Questions and answers on a nanobody against a META domain-containing protein

The target is a bacterial META domain-containing protein, sequence MKALILNFFVALLSFGLNTCTKNPAAVADKVLVDTEWNLLSFEVIGVGESDRGSDGIFLFFKKDSTFKGRSSTNSYYGIYEAGRDDSLYIDIIASTKVGVPAGSRYGEYLQALRNSSAYEIEKKKLRIIYDDRTKALNFKAE
The starting binder is a nanobody, numbered straight along its chain, sequence DVQLQESGGGLVQAGGSLRLSCAASGSFLDFDMTGWWRQAPGKEREFVARILQDGDTRLADSVKGRFTISIDSAENTLALQMNRLKPEDTAVYYCFALSEKIYWGQGTQVTVSS

Folding the sequences together gives this model.
Amino acid sequence: MKALILNFFVALLSFGLNTCTKNPAAVADKVLVDTEWNLLSFEVIGVGESDRGSDGIFLFFKKDSTFKGRSSTNSYYGIYEAGRDDSLYIDIIASTKVGVPAGSRYGEYLQALRNSSAYEIEKKKLRIIYDDRTKALNFKAE
Amino acid sequence: DVQLQESGGGLVQAGGSLRLSCAASGSFLDFDMTGWWRQAPGKEREFVARILQDGDTRLADSVKGRFTISIDSAENTLALQMNRLKPEDTAVYYCFALSEKIYWGQGTQVTVSS
Repeated sequence: MKALILNFFVALLSFGLNTCTKNPAAVADKVLVDTEWNLLSFEVIGVGESDRGSDGIFLFFKKDSTFKGRSSTNSYYGIYEAGRDDSLYIDIIASTKVGVPAGSRYGEYLQALRNSSAYEIEKKKLRIIYDDRTKALNFKAE
Repeated sequence: DVQLQESGGGLVQAGGSLRLSCAASGSFLDFDMTGWWRQAPGKEREFVARILQDGDTRLADSVKGRFTISIDSAENTLALQMNRLKPEDTAVYYCFALSEKIYWGQGTQVTVSS
């Protein structure tokens, strides 16, 4: 990690048009990373949202490009890539599926993460956009 | 603690090939995911490729069809075969291994001249 840290310093000191005018997602990444995001709802954009099946699910993005999360009975983790253009890619490596109740939306939630493409953050709210920008997962920061 | 060491970087002409290797102090088959990231000067680090315990692979769109990731179980090395290299592939390439914790190598420079 020393070389990565040195590269970050060099990257921040890079001159040119892309370093002085754009924080390398530092504001968005600071709010996105190291924050416990608790799922509030599943949304169909332009139609509505529901908090059914959202209880007990959280997501945590780490600075090292990994993430972890839990439901009430299960856990999941993997890697992610968040771009300066608010793009988001989530690659779930492992997830448990123990004691999932009937009517649970945990499987749907994991698939939504796999199909995500972008995110939006406003204050303490995170919105992950998925299914070709037709749906969203809405989170609140802890 | 796991240590990772990359090798195989260097200078190559555009259109050429390089093979990167990563050695680990433990077995690569004991990690849930292993792979490669890269970082070009002045850019954010970028995902390149990963391979799972079950052999499932994923490559970034920018390298699909040109790069191949594999594990050599006999030599306990993670490899990245890079073909038809382009100047935009110039970067420091980092090996990584993920279980409950992520481990990074020190990086190896790849420079593709036009």
Every verdict on binding here rests on a computed judgement of a modelled interface, and the structures are modelled too; nothing has been measured.

Does R50->H/R58->I/S99->F hurt the binder's binding? Yes, it is predicted to bind worse, so the working design stays as it was. In that design the binder's R50 and R58, both in CDR2, reach the target's D91 and Y89: R50 through a salt bridge, R58 through a hydrogen bond and packing. S99, in CDR3, only grazes the target's Y77. With all three changed, the model finds no placement it trusts. A likely reason is the loss of arginine's positive charge beside an acidic residue, though the three edits can't be told apart.

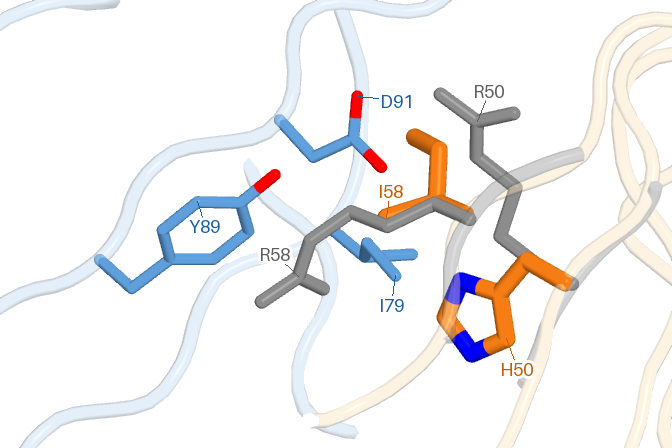
Close-up of R50->H and R58->I laid onto the earlier design's pose, with old side chains gray, new ones orange and the target's I79, Y89 and D91 blue. The close-ups each come from a single predicted structure, whose polar contacts are dashed; only those that persist from model to model count as bonds in the text.

Is the D32->V/R58->I/L98->A variant worth synthesizing if my goal is tighter predicted binding? No, it is expected to bind worse, and the working design is kept. The binder's D32, in CDR1, hydrogen-bonds to the target's Y77, and L98, in CDR3, packs on T66, Y77, G78 and I93. The variant has no dependable modelled pose, so its new contacts can't be read. Valine and isoleucine can't make the side-chain hydrogen bonds of the residues they replace, and alanine offers less greasy surface than leucine; any of these may contribute.

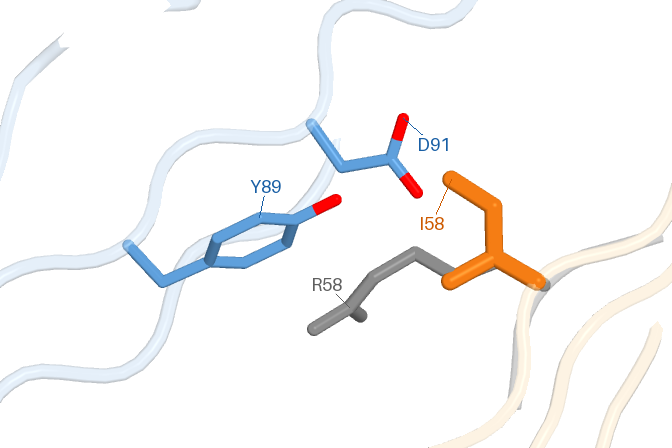
Close-up of R58->I laid onto the earlier design's pose, beside the target's Y89 and D91.

Does R58->N cost us anything in binding to the target? Yes, some binding is predicted to be lost, and the working design doesn't change. This round tests the CDR2 position alone. The binder's R58 hydrogen-bonds to the target's Y89 and packs on it; with asparagine there, the model can't settle on a pose. Asparagine is polar but shorter and uncharged, so it probably can't replace arginine's reach and charge.

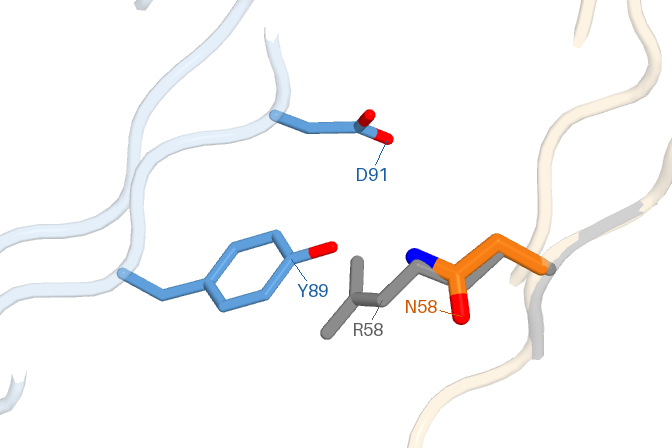
Close-up of R58->N laid onto the earlier design's pose, beside the target's Y89 and D91.

Does R50->S/L52->P/L98->F hurt the binder's binding? Yes, the prediction is worse binding, and the working design carries on unaltered. The binder's R50 holds its salt bridge to the target's D91, its CDR2 neighbor L52 lightly touches I93, and L98 packs on T66, Y77, G78 and I93. None of the replacements has a reliable modelled position. Serine has no charge to offer D91, which is one plausible cause, but the proline and the bulkier phenylalanine are not ruled out.

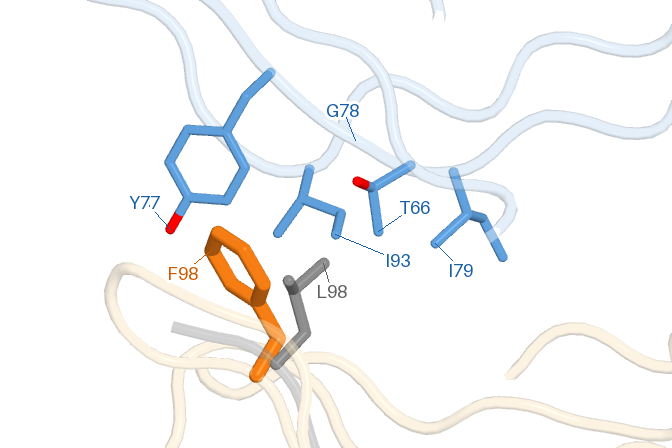
Close-up of L98->F laid onto the earlier design's pose, with the target's T66, Y77, G78, I79 and I93.

Is the D32->W/S99->N/I102->S variant worth synthesizing if my goal is tighter predicted binding? Yes, likely worth it: predicted binding is far better, and all three edits enter the working design. In CDR1, W32 trades the hydrogen bond to the target's Y77 for packing on Y77 and A94. In CDR3, N99 makes no steady contact, while S102 swaps packing on D64 and T66 for a hydrogen bond to D64. The whole pose shifts. The binder's R58 now forms a salt bridge with the target's E81 in place of its hydrogen bond to Y89, while E44, in the framework, loses its salt bridge with R84. A broad aromatic ring suits Y77 and A94, which may help, but the edits came together and none can claim the gain.

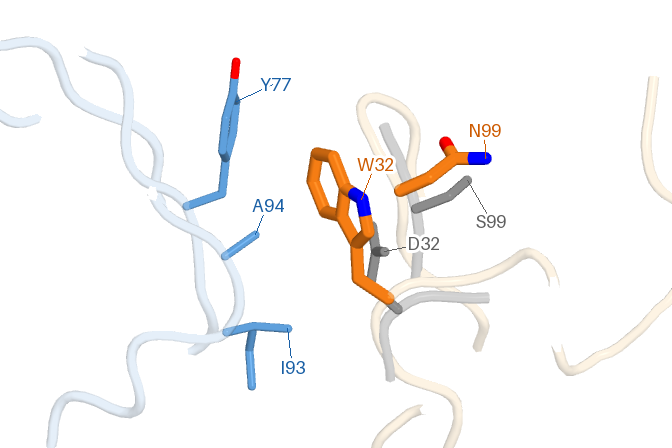
Close-up of D32->W and S99->N beside the target's Y77, I93 and A94.

Does L52->Y cost us anything in binding to the target? Yes, a great deal by the model's reckoning, so the working design holds its place. In the new pose the binder's L52, in CDR2, packs on the target's I93. Tyrosine at this position leaves the model without a pose it can stand behind. Tyrosine is larger and carries a polar hydroxyl, so it may simply fit poorly where a compact greasy side chain sat.

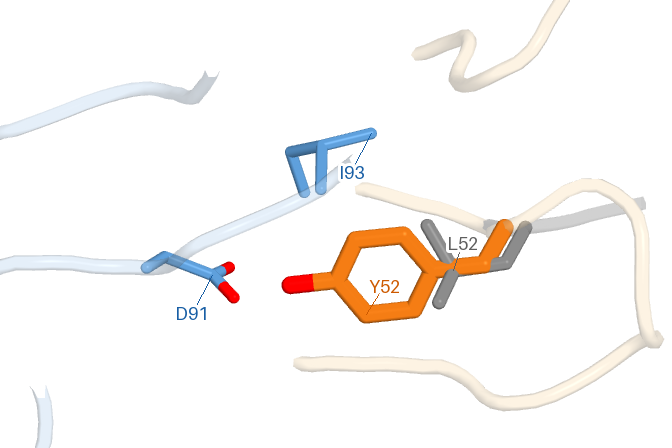
Close-up of L52->Y laid onto the earlier design's pose, beside the target's D91 and I93.

Does R50->H hurt the binder's binding? Yes, it is predicted to hurt badly, and the working design remains. Here the CDR2 edit stands alone. The binder's R50 has a salt bridge with the target's D91, and the histidine variant yields no pose worth trusting. Histidine is shorter than arginine and mostly uncharged near neutral pH, so it is probably a weak partner for an acid.

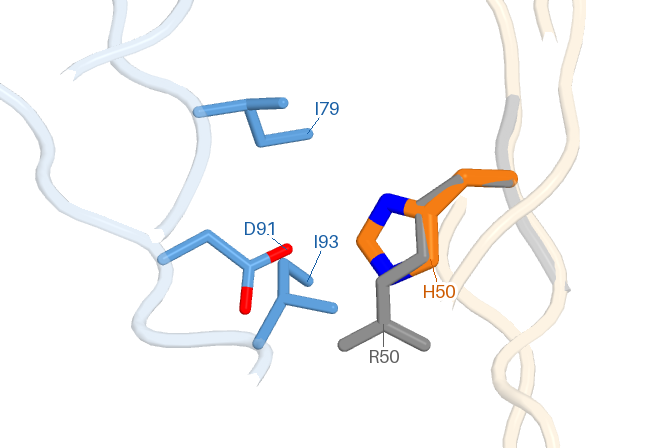
Close-up of R50->H laid onto the earlier design's pose, with the target's I79, D91 and I93.

Is the R58->H variant worth synthesizing if my goal is tighter predicted binding? No, it probably binds far worse, and the working design is unchanged. The binder's R58 now forms salt bridges with both E81 and D91 of the target and packs on Y89. H58 keeps only a slight touch on Y89, and the binder's M33, in CDR1, also loses its packing on I79. The missing positive charge between two acids is the likeliest explanation.

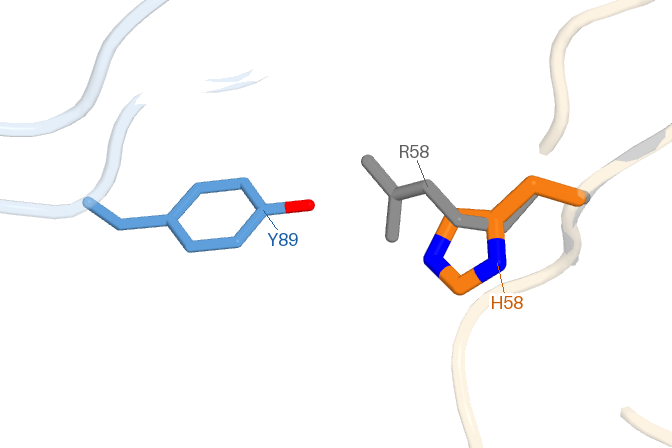
Close-up of R58->H beside the target's Y89, with the old binder laid onto the new pose.

Does R50->S/L52->V cost us anything in binding to the target? Yes, a large loss is predicted, and the working design stands. These CDR2 neighbors do different jobs: the binder's R50 pairs with the target's D91, while L52 packs on I93. The model offers no firm pose for the pair of replacements. Valine is still greasy, if smaller, whereas serine gives up the charge entirely; that makes the serine the stronger suspect, though this round doesn't separate them.

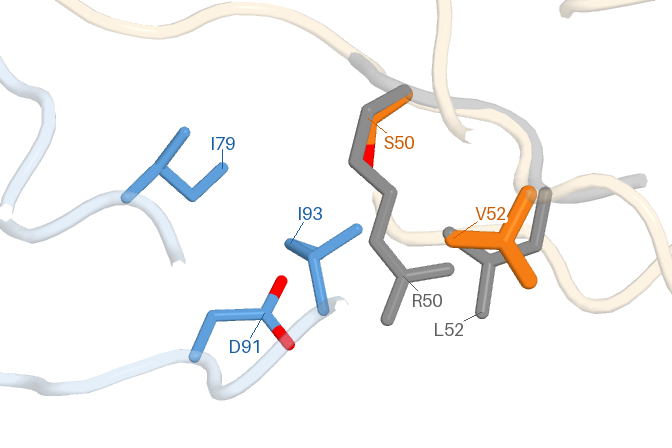
Close-up of R50->S and L52->V laid onto the earlier design's pose, with the target's I79, D91 and I93.

Does F28->I/K101->E hurt the binder's binding? No, it is predicted to help, and both edits join the working design. Neither F28, in CDR1, nor K101, in CDR3, has a steady contact with the target, and their replacements have none either. What changes is the framework: the binder's W37 packs on the target's S65 again, R45 hydrogen-bonds to S65, and E44 regains its salt bridge with R84. How the two edits would bring this about, the contacts don't show.

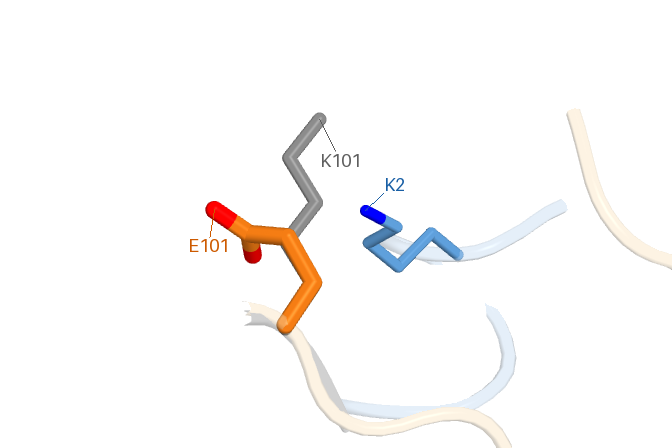
Close-up of K101->E beside the target's K2, with the old binder laid onto the new pose.

Is the R58->Y variant worth synthesizing if my goal is tighter predicted binding? No, it is expected to bind far worse, so the working design is retained. The binder's R58 bridges the target's E81 and D91 and packs on Y89 and D91; Y58 has no steady contact at all. The pose shifts, the backbone of the binder's F47 gains a hydrogen bond to E81, and R45 loses its own to S65. Tyrosine brings an aromatic ring but no positive charge, and the charge seems to be what matters beside these acids.

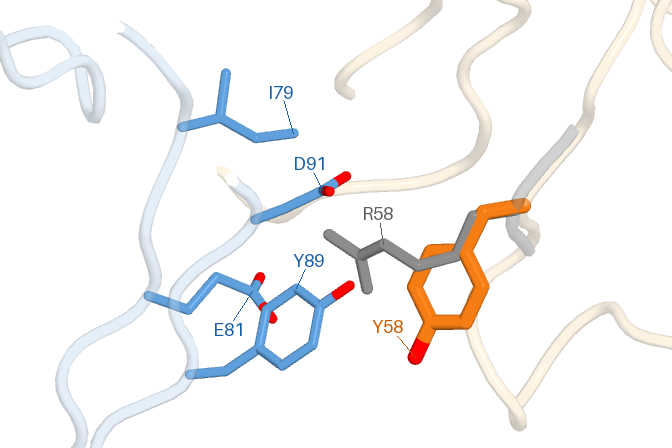
Close-up of R58->Y with the target's I79, E81, Y89 and D91.

Does R58->Y/L98->F cost us anything in binding to the target? Yes, the predicted loss is large, and the working design is not replaced. Y58 again makes no steady contact. F98, in CDR3, packs on the target's T66, G78 and I93 as leucine did, and adds Y77. The pose moves; the binder's R50 gains packing on I79, F96 packs on D64 and S102 hydrogen-bonds to K62, while M33 loses I93, E44 loses R84 and R45 loses S65. Since R58->Y alone was also far worse, the missing arginine is probably enough to explain this, and the phenylalanine can't be judged separately.

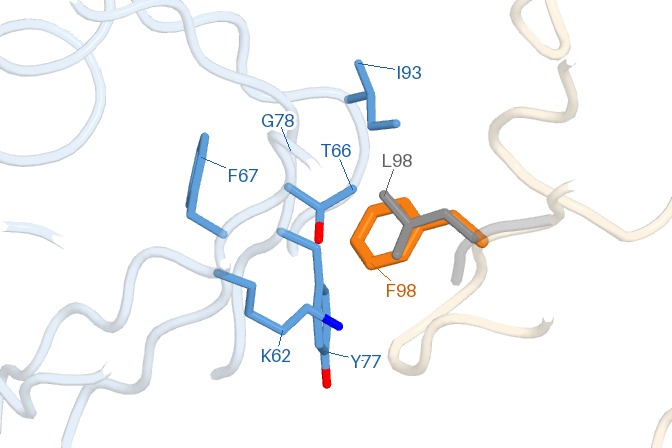
Close-up of L98->F with the target's K62, T66, F67, Y77, G78 and I93, the old binder laid onto the new pose.

Does L98->T hurt the binder's binding? Yes, severely by prediction, and the working design stays put. This round isolates the CDR3 position. The binder's L98 packs on the target's T66, G78 and I93, but T98 only brushes I93. The pose shifts too, and the binder loses R45's hydrogen bond to S65 and F96's packing on I79. Threonine is smaller and more polar than leucine, so it likely fills this greasy contact poorly.

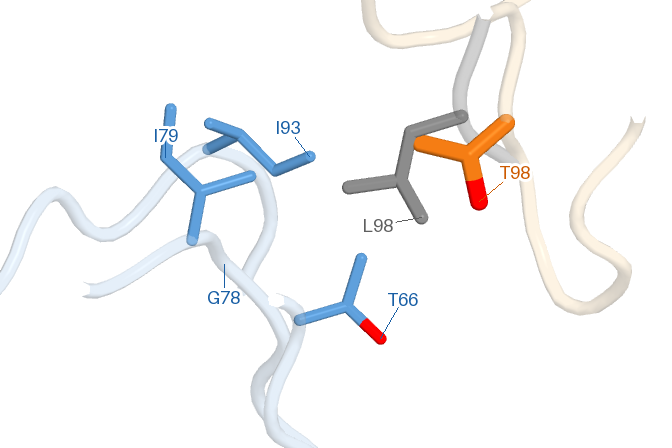
Close-up of L98->T with the target's T66, G78, I79 and I93.

Is the L52->Q/Y103->G variant worth synthesizing if my goal is tighter predicted binding? No, it probably binds far worse, and the working design is left alone. Q52 still packs on the target's I93, and position 103, in CDR3, has no steady contact before or after. The losses lie elsewhere in a shifted pose: the binder's R45 lets go of S65, R58 stops packing on D91 and F96 stops packing on I79. Polar glutamine may suit I93 less well than leucine, but the contacts don't settle which edit does the harm.

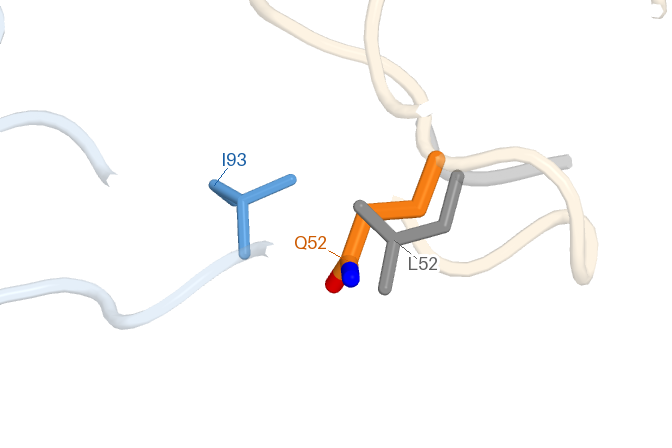
Close-up of L52->Q beside the target's I93.

Does R58->N cost us anything in binding to the target? Yes, binding is again predicted to be worse, and the working design keeps its arginine. This repeats an earlier edit in the new pose. N58 makes a hydrogen bond to the target's D91, but the salt bridges with E81 and D91 and the packing on Y89 are gone. The backbone of the binder's F47 gains a hydrogen bond to E81. One neutral hydrogen bond is probably a poor exchange for a charge shared between two acids.

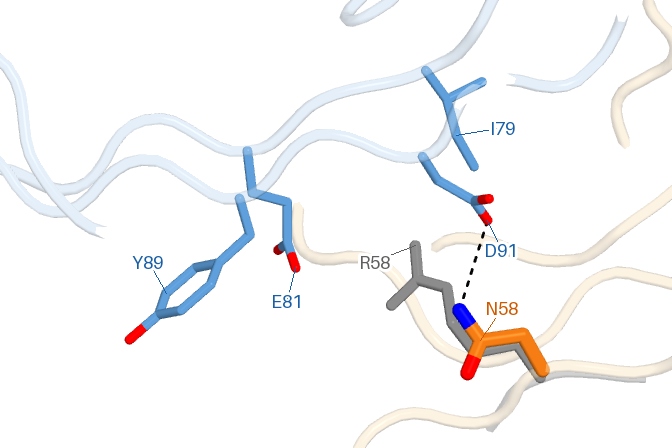
Close-up of R58->N with the target's I79, E81, Y89 and D91.

Does S102->F/Y103->E hurt the binder's binding? Yes, it is predicted to hurt a great deal, and the working design persists. The binder's S102, in CDR3, hydrogen-bonds to the target's D64, while Y103 has no steady contact. The model gives no pose to rely on for the variant. Phenylalanine's side chain can't hydrogen-bond to D64 as serine does, which may be part of the trouble; the glutamate's share is unknown.

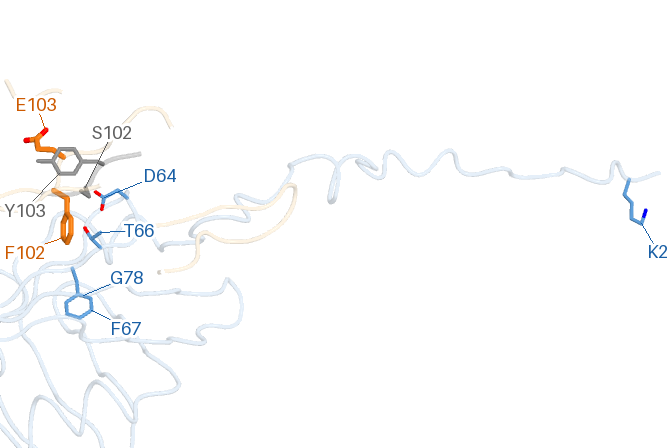
Close-up of S102->F and Y103->E with the target's K2, D64, T66, F67 and G78.

Is the F96->M variant worth synthesizing if my goal is tighter predicted binding? Yes, likely so: binding is predicted to improve, and M96 joins the working design. The binder's F96, in CDR3, packs on the target's T66 and I79, and M96 touches them only lightly. W37 and R45 also lose their contacts with S65. Against that, the binder's W104, just past CDR3, gains a hydrogen bond to D64. That new polar contact may compensate, but the contacts alone don't make the gain obvious.

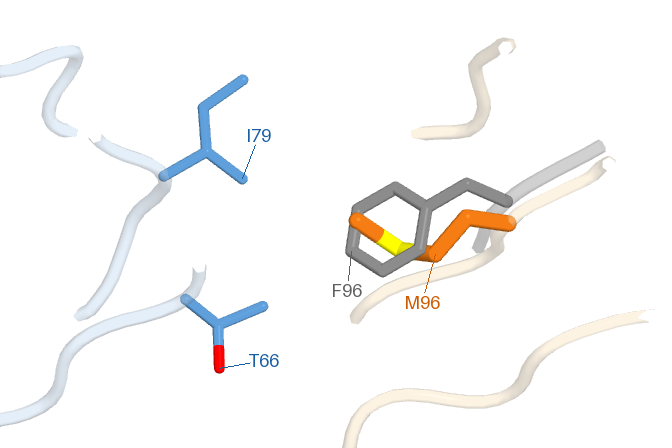
Close-up of F96->M beside the target's T66 and I79.

Does M33->T/L98->N/S102->I cost us anything in binding to the target? Yes, a large loss is predicted, and the working design survives intact. The binder's M33 packs on the target's I79 and I93, L98 on T66, G78 and I93, and S102 hydrogen-bonds to D64. No trustworthy pose emerges once all three change. Two greasy side chains become polar and one polar side chain becomes greasy, a likely mismatch at each site, though their shares can't be divided.

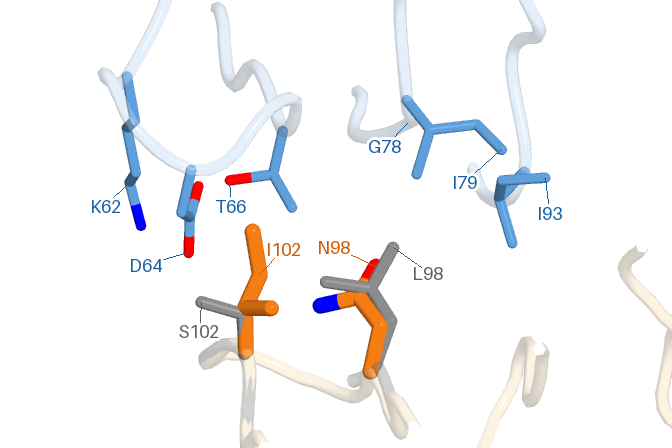
Close-up of L98->N and S102->I laid onto the earlier design's pose, with the target's K62, D64, T66, G78, I79 and I93.

Which design comes out best? The one carrying F28->I, D32->W, F96->M, S99->N, K101->E and I102->S, which is predicted to bind far better than the start, with a confidently modelled interface: DVQLQESGGGLVQAGGSLRLSCAASGSILDFWMTGWWRQAPGKEREFVARILQDGDTRLADSVKGRFTISIDSAENTLALQMNRLKPEDTAVYYCMALNEESYWGQGTQVTVSS

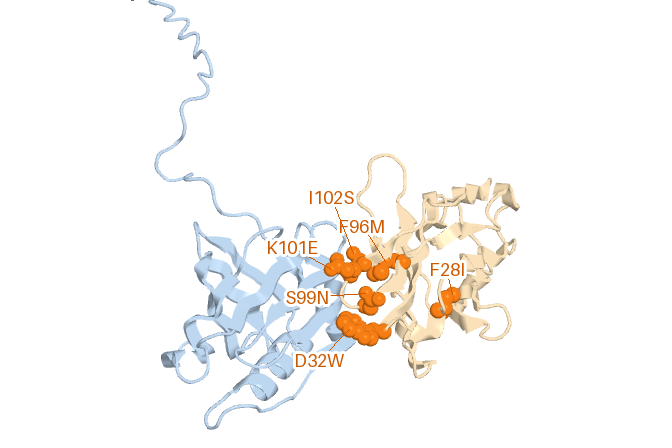
The whole final complex, target pale blue and binder pale orange, with the side chains that differ from the start as orange spheres.

So what does this target want from a binder? Above all, the predictions favor positive charge facing its acids. Position 58 wants arginine, beside the target's E81 and D91: asparagine, histidine and tyrosine each do worse alone, and isoleucine does worse in company. Position 50 also wants arginine, for D91; histidine alone is far worse, and serine appears only in losing combinations.

Next comes a greasy patch around the target's I93. Position 98 favors leucine: threonine alone is far worse, while alanine, asparagine and phenylalanine fail only alongside other edits, so their verdicts are less certain. Position 52 also favors leucine, since tyrosine alone is far worse; proline, valine and glutamine were never tried alone. M33 packs on I79 and I93 and seems best left greasy, though its only test was a joint one.

At the edges, an aromatic residue at 32 suits Y77 and A94, and a small polar one at 102 suits D64 in the improved pose. Both arrived together with S99->N, so their separate worth is open. Methionine at 96 is favored over phenylalanine, for reasons the contacts leave unclear, as they do for the paired edits at 28 and 101. What to avoid, then, is neutralizing the arginines at 50 and 58, or putting polar or poorly sized side chains where leucine meets I93.